The target is a DUF3828 domain-containing protein from Alphaproteobacteria.

Target sequence: MTGHAAFVPLLLVATASIAQAGEAIDAVQPFYDHPGLELEASARDRFVDPARRILDLNDAIKKGGEDGCLDPALAFDDADEDPNQIARTLKLSESIEGDLAKVVAAFKADGEVSRLEWKLKRVDGAWKVADIVSMSKDWALSQFNCE

Starting minibinder sequence: SLDEILQAIKLYIMVDFSDALMDVYEKIFQKEAEKIFKKYPGDEEKQAKLLAETNEKLLAIVQKKEAEFEKELDKVLAEIKKALQ

Folding the sequences together gives this model.
């Protein structure tokens, strides 16, 4: 019991935070609620180019039976630490200019603060992710080599 | 830009504060859980109910403290921004 104090529970304490509310934040939050979602085929409609093209290439490699070209924890800056631990420190901040938006996700992982910038475009009334950029580890999803 | 720098600083500080606060939350929850298990040995239904109630109360306090801290941090950063302009 004490060795598996897995009562890091459940957090059904919904009501509170006005500081993180927003249209673009709502489009990014699911990737922190469901680790690995950005790599699932079910999430492809949440993306547009240039990110969508890279994700489609990764999907094709995996469908062919190989490991793919992308690391498994993009939303968490490819950290080794448990995503549920990381998510406890998550802060999201949005900046919207017309049909373009940025959401900065900041969190503590592997002893350091990571900052990712999610770049979004409004398409048919919905915010879609066009790129993910790590300011901390200096990578961009759109620039991965998946050939 | 100055606004982007101040936002980065704010997010950095908020993340560190949340990490420390969640460490405190975990320690308190563990102590309360131990009391519940000792007080109601074998009563799994009551243990689960009290654990859920304790968790809800502690997370509400955490949320409140984070909101209060952010509010004060925003005031400080606004003062710094004004002083640099």
């Amino acid at each position: 019991m004490t060795g598996h104090a897995a009562f890091v529970p459940l957090l059904l304490v919904a009501t509170a935070s006005i500081a993180q509310a927003g249209e673009a934040i709502d489009a990014v939050q699911p990737f922190y609620d469901h680790p690995g979602l950005e790599l699932e085929a079910s999430a492809r409609d949440r993306f547009v180019d240039p990110a969508r093209r890279i994700l489609d290439l990764n999907d094709a490699i995996k469908k062919g039976g190989e490991d793919g070209c992308l690391d498994p924890a993009l939303a968490f800056d490819d950290a080794d630490e448990d995503p549920n631990q990381i998510a406890r420190t998550l802060k999201l901040s949005e900046s919207i200019e017309g049909d373009l938006a940025k959401v900065v996700a900041a969190f503590k992982a592997d002893g350091e603060v990571s900052r990712l910038e999610w770049k979004l475009k409004r398409v048919d009334g919905a915010w879609k992710v066009a790129d993910i950029v790590s300011m901390s580890k200096d990578w961009a999803l759109s620039q991965f080599n998946c050939e | 830009s100055l606004d982007e720098i101040l936002q980065a600083i704010k997010l950095y500080i908020m993340v560190d504060f949340s990490d420390a606060l969640m460490d405190v939350y975990e320690k308190i929850f563990q102590k309360e859980a131990e009391k519940i298990f000792k007080k109601y040995p074998g009563d799994e239904e009551k243990q689960a109910k009290l654990l859920a109630e304790t968790n809800e109360k502690l997370l509400a306090i955490v949320q409140k403290k984070e909101a209060e801290f952010e509010k004060e941090l925003d005031k400080v950063l606004a003062e710094i921004k004004k002083a640099l302009q």

All structures and binding outcomes here are computer predictions, not measurements.

The first candidate makes the binder swap V15I, and it ranks worse than the starting design, which is the template until something outranks it. Val15, on the binder's first helix, nestles against target Lys91, Ala106, Phe107, Lys108 and Val113, all in strands. With isoleucine there is no reliable bound structure, which suggests little room for even one extra carbon.

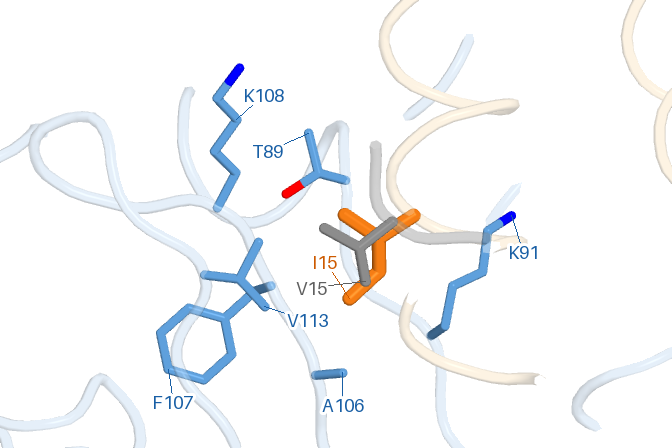
V15I, with the old side chain in gray, the new one in orange, and target residues including Lys91, Ala106 and Val113 in blue. Dashes in these pictures mark polar contacts in a single prediction; the text follows the consensus of the predictions, so the two can differ.

With V15Y, computed binding goes down. The compact valine gives way to a large aromatic ring, and the binder can no longer be placed with confidence. Tyrosine is probably too bulky to fit between the helix and the target's strands.

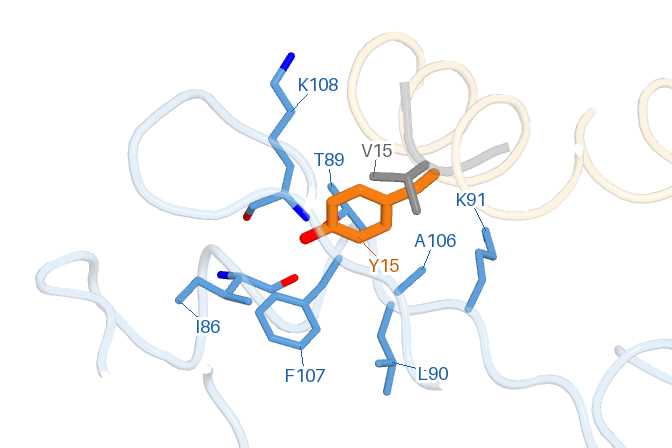
V15Y laid onto the template's pose, near target Thr89, Lys91, Ala106 and Lys108.

Pairing V15I with F37Y is disfavored by the calculation. Binder Phe37, farther along the first helix, has no lasting contact with the target, and the candidate has no dependable pose. V15I does the same alone, so it is the likely cause, while the effect of F37Y stays unknown.

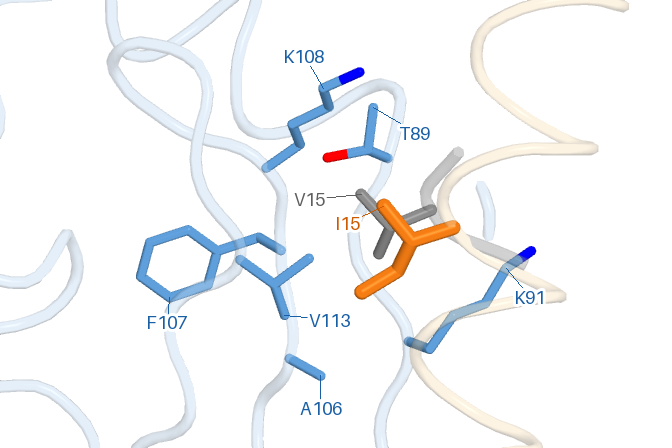
The V15I swap of this pair, among target Lys91, Ala106, Phe107 and Val113.

Predicted affinity decreases with L11S. Binder Leu11 sits a turn before Val15 and covers target Ser93, Val104 and Ala106. Small, polar serine leaves the binding mode uncertain, presumably because it cannot bury this mostly nonpolar patch.

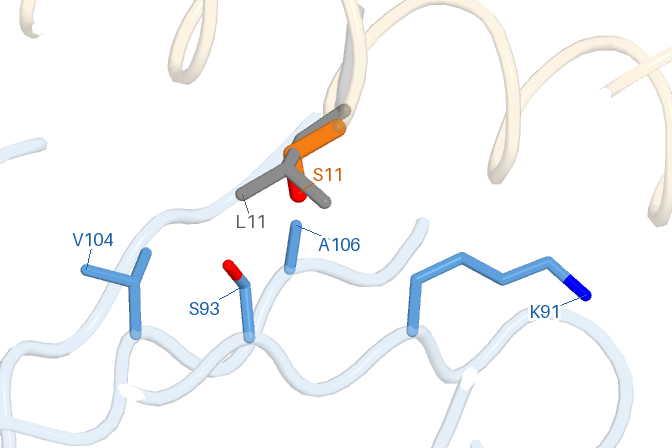
L11S overlaid on the template's pose, facing target Ser93, Val104 and Ala106.

S18W ranks worse. Ser18, on the binder's first helix, hydrogen bonds to target Lys91, whereas the tryptophan candidate finds no convincing placement. Losing the hydroxyl, crowding the interface with an indole ring, or both could be responsible.

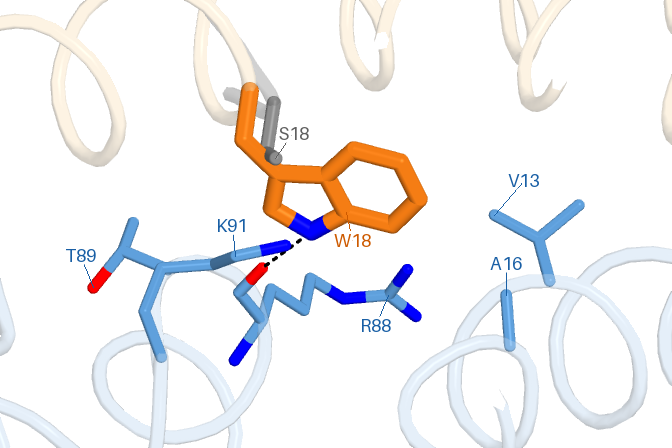
S18W beside target Arg88, Thr89 and Lys91.

E56D leaves computed binding about where it is. This position on the binder's second helix makes no consistent target contact with either acidic side chain. The modelled pose moves, but the swap is not kept.

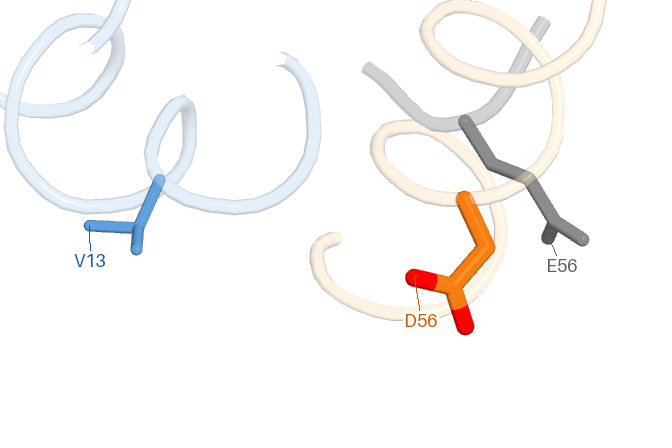
E56D shown with target Val13.

The predicted effect of S18E is negative. A glutamate might seem a natural partner for target Lys91, yet replacing the hydrogen-bonding serine yields no trustworthy complex. Together with the tryptophan result, this suggests that the site needs a small side chain.

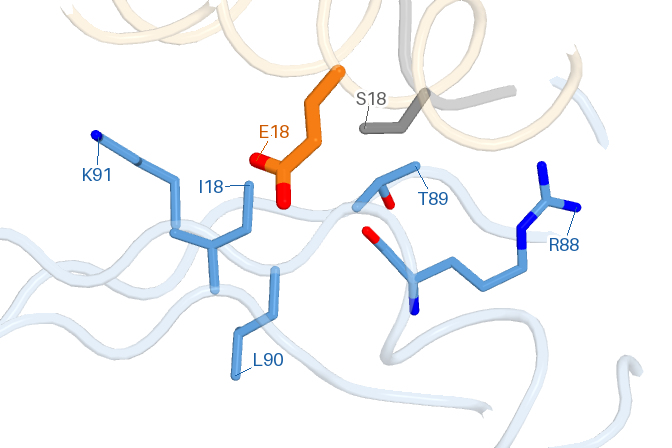
S18E near target Arg88, Thr89, Leu90 and Lys91.

The calculation disfavors V15E. Where valine rests on target Ala106, Phe107 and Val113, glutamate produces no well-defined arrangement. Target Lys91 and Lys108 are close, but their charges apparently cannot make up for pushing a longer, charged side chain into a snug, greasy spot.

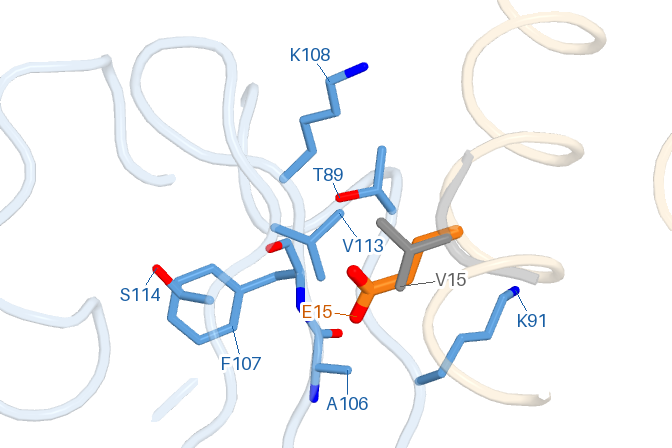
V15E placed on the template's pose, with target Lys91, Ala106, Lys108 and Val113.

For L11N, computed binding goes down. Asparagine is nearer to leucine in size than serine is, but the pose is again unreliable. A polar amide is likely a poor substitute for hydrocarbon against target Val104 and Ala106.

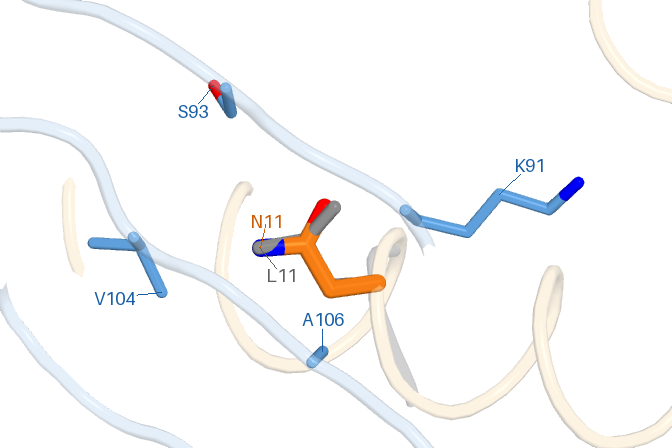
L11N superimposed on the template's pose, opposite target Ser93, Val104 and Ala106.

The L59Q candidate ranks about level with the template. Leu59, on the binder's second helix, has no regular partner in the template, and glutamine only grazes target Val13 and Thr15 in a shifted pose. Such light contact seems to add little, and leucine stays.

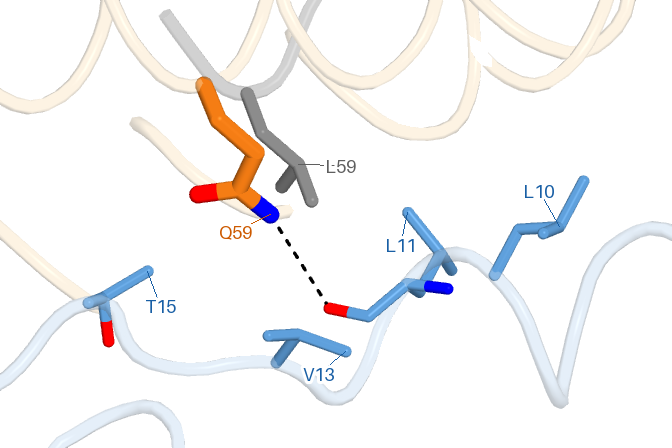
L59Q with target Leu10, Leu11, Val13 and Thr15.

V15L decreases predicted affinity. Leucine keeps the hydrophobic character that valine brings to target Ala106 and Val113, but no clear binding mode emerges. As with isoleucine, size and shape appear to matter as well as greasiness.

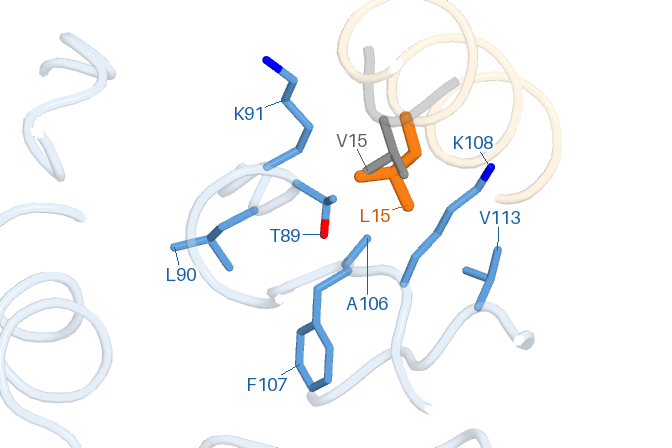
V15L amid target Lys91, Ala106, Phe107, Lys108 and Val113.

D16L has a negative predicted effect. Asp16, on the binder's first helix, forms a salt bridge with target Lys108, and the leucine candidate cannot be positioned reliably. The swap removes a charge and adds nonpolar bulk at once, so this candidate alone cannot say which matters.

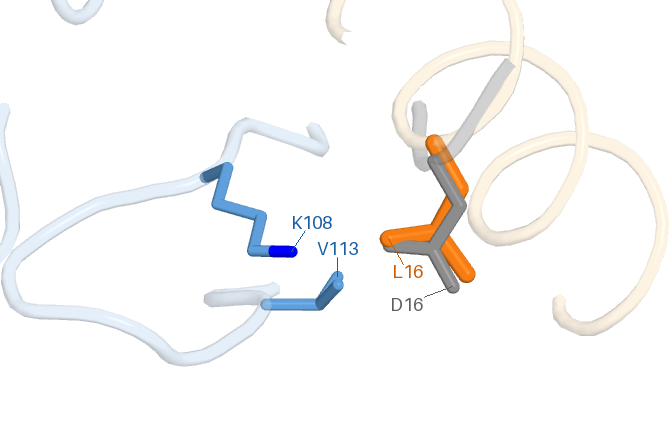
D16L laid onto the template's pose, next to target Lys108 and Val113.

With E26D, computed binding goes up. Both glutamate and aspartate at this first-helix position form a salt bridge with target Arg88, but aspartate is one carbon shorter, and the pose shifts. The shorter link may let the helix settle more comfortably, though the contacts do not establish that. This candidate becomes the template.

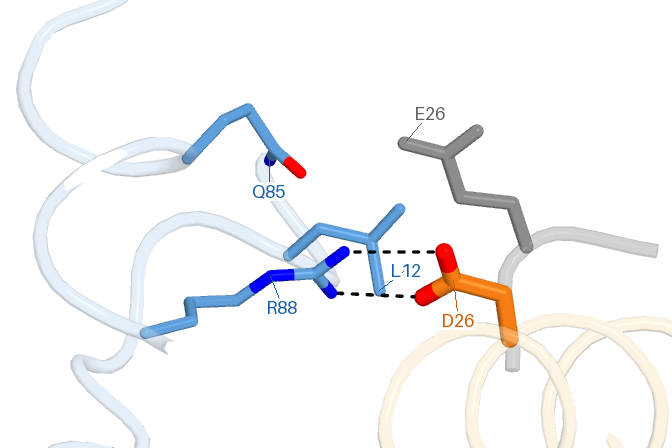
E26D with target Leu12, Gln85 and Arg88.

Q7T and M22Y together are favored by the calculation. On the binder's first helix, Gln7 hydrogen bonds to target Ser93, which Thr7 merely brushes, while Tyr22 takes over from methionine in leaning on target Arg88. Aromatic rings often pair well with arginine's flat, charged group, but neither swap is tested alone, so neither can take the credit. Both join Asp26 in the template.

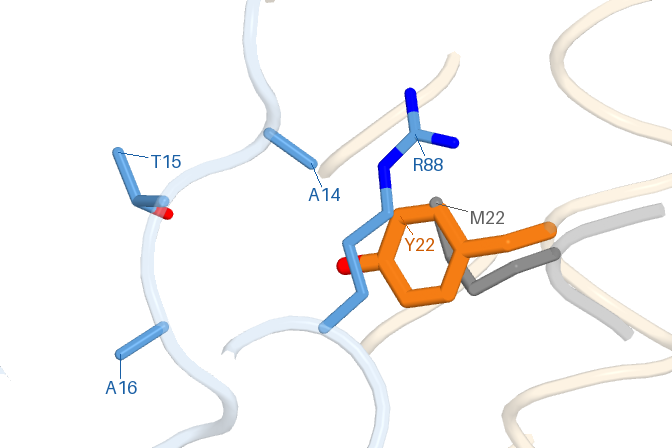
M22Y alongside target Arg88, Ala14, Thr15 and Ala16.

Combining D19G with L59I ranks worse. Asp19, on the binder's first helix, lies against target Thr89 and Lys108 and forms a salt bridge with the lysine, whereas glycine hardly reaches either. Ile59 also loses the faint contact that binder Leu59 now has with target Ala14 and Thr15. The lost salt bridge and glycine's tendency to loosen helices are plausible causes, though the two swaps are not separated.

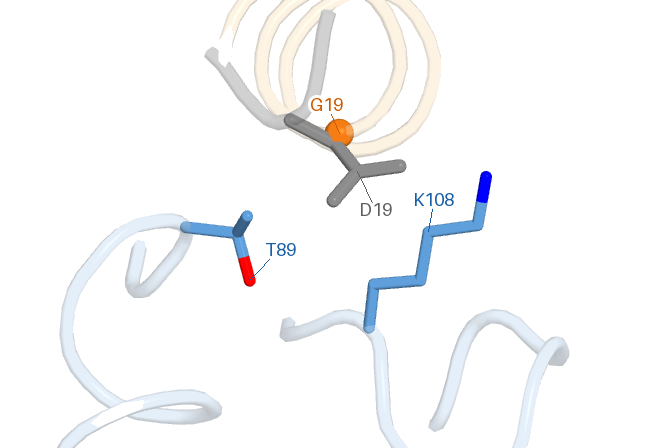
D19G opposite target Thr89 and Lys108.

Predicted affinity increases with D16A. The salt bridge from binder Asp16 to target Lys108 disappears and alanine makes no persistent contact, so the contacts do not explain the gain. Perhaps binder Asp19 is partner enough for that lysine, and alanine steadies the helix. That would point to bulk as the trouble with D16L, although that swap is made on an earlier template. D16A is carried forward.

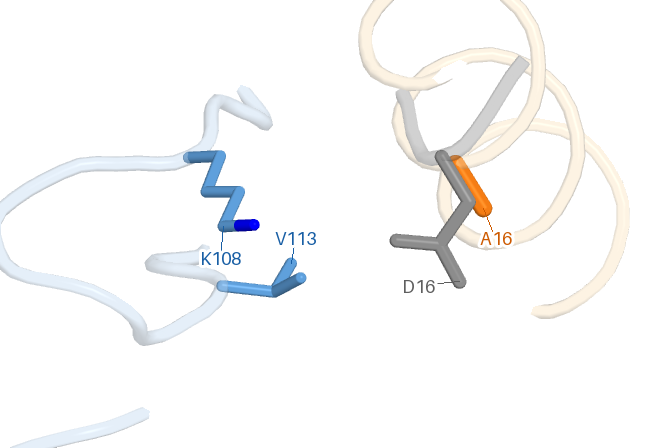
D16A near target Lys108 and Val113.

L11V ranks far worse. Binder Leu11 spans target Ser93, Val104 and Ala106, but valine reaches only Ala106. Binder Val15 picks up a contact with target Lys91 that it lacks in the current template, without offsetting the loss. Position 11 seems to need leucine's length as well as its nonpolar character.

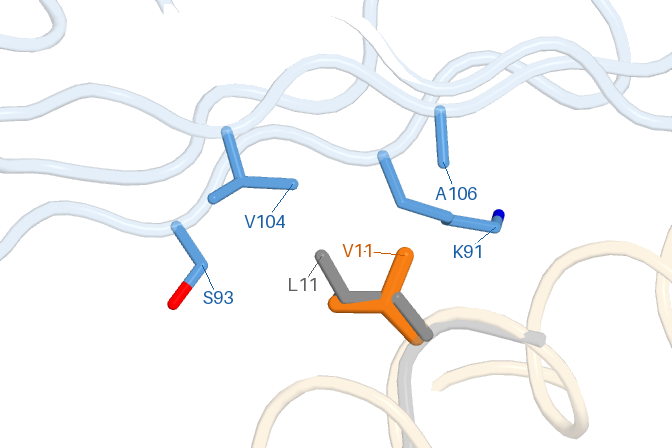
L11V facing target Lys91, Ser93, Val104 and Ala106.

With V15L plus F37Y, computed binding goes down sharply. Binder Val15 fits against target Ala106, Phe107, Lys108 and Val113 in the template, binder Phe37 still has no stable target contact, and the candidate has no credible pose. Since V15L is also disfavored alone on the starting design, crowding at position 15 is the likeliest explanation.

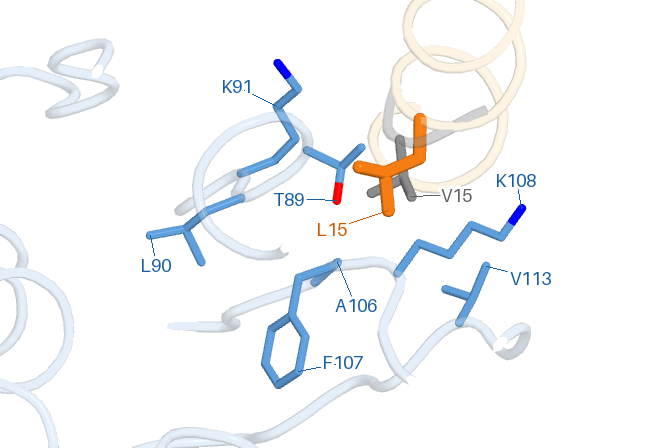
The V15L swap of this pair on the template's pose, with target Ala106, Phe107, Lys108 and Val113.

The best design overall carries Q7T, D16A, M22Y and E26D. It ranks far better than the start, and its interface is predicted with confidence.

Final sequence: SLDEILTAIKLYIMVAFSDALYDVYDKIFQKEAEKIFKKYPGDEEKQAKLLAETNEKLLAIVQKKEAEFEKELDKVLAEIKKALQ

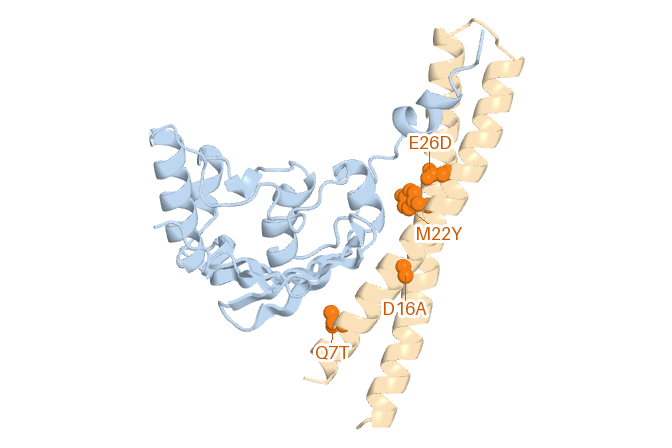
The whole final complex, with the target in pale blue, the binder in pale orange, and side chains that differ from the start as orange spheres.

Against this target, the predictions favor a helix laid over the strands with a closely fitted nonpolar center. Binder position 11 prefers leucine, which reaches target Ser93, Val104 and Ala106, and position 15 prefers a compact valine against target Ala106, Phe107, Lys108 and Val113. Binder Tyr12 and Met14, neither of them varied, flank this center on target Val113 and Lys91, respectively.

Around it, the favored design supplies partners for the target's positive charges. A small Ser18 on the binder hydrogen bonds to target Lys91 and touches Thr89, binder Asp19 pairs with target Lys108, and binder Tyr22 and Asp26 share target Arg88. Salt bridges from binder Glu4 to target Lys102 and from binder Glu66 to target Lys91 are also modelled, though no swap probes them, and binder Leu59 rests on target loop residue Ala14. Binder position 16 needs no charge and does best as alanine among the residues tried.

The predictions argue against polar or shorter side chains at binder position 11, larger or charged ones at 15 and 18, leucine at 16, and probably glycine at 19.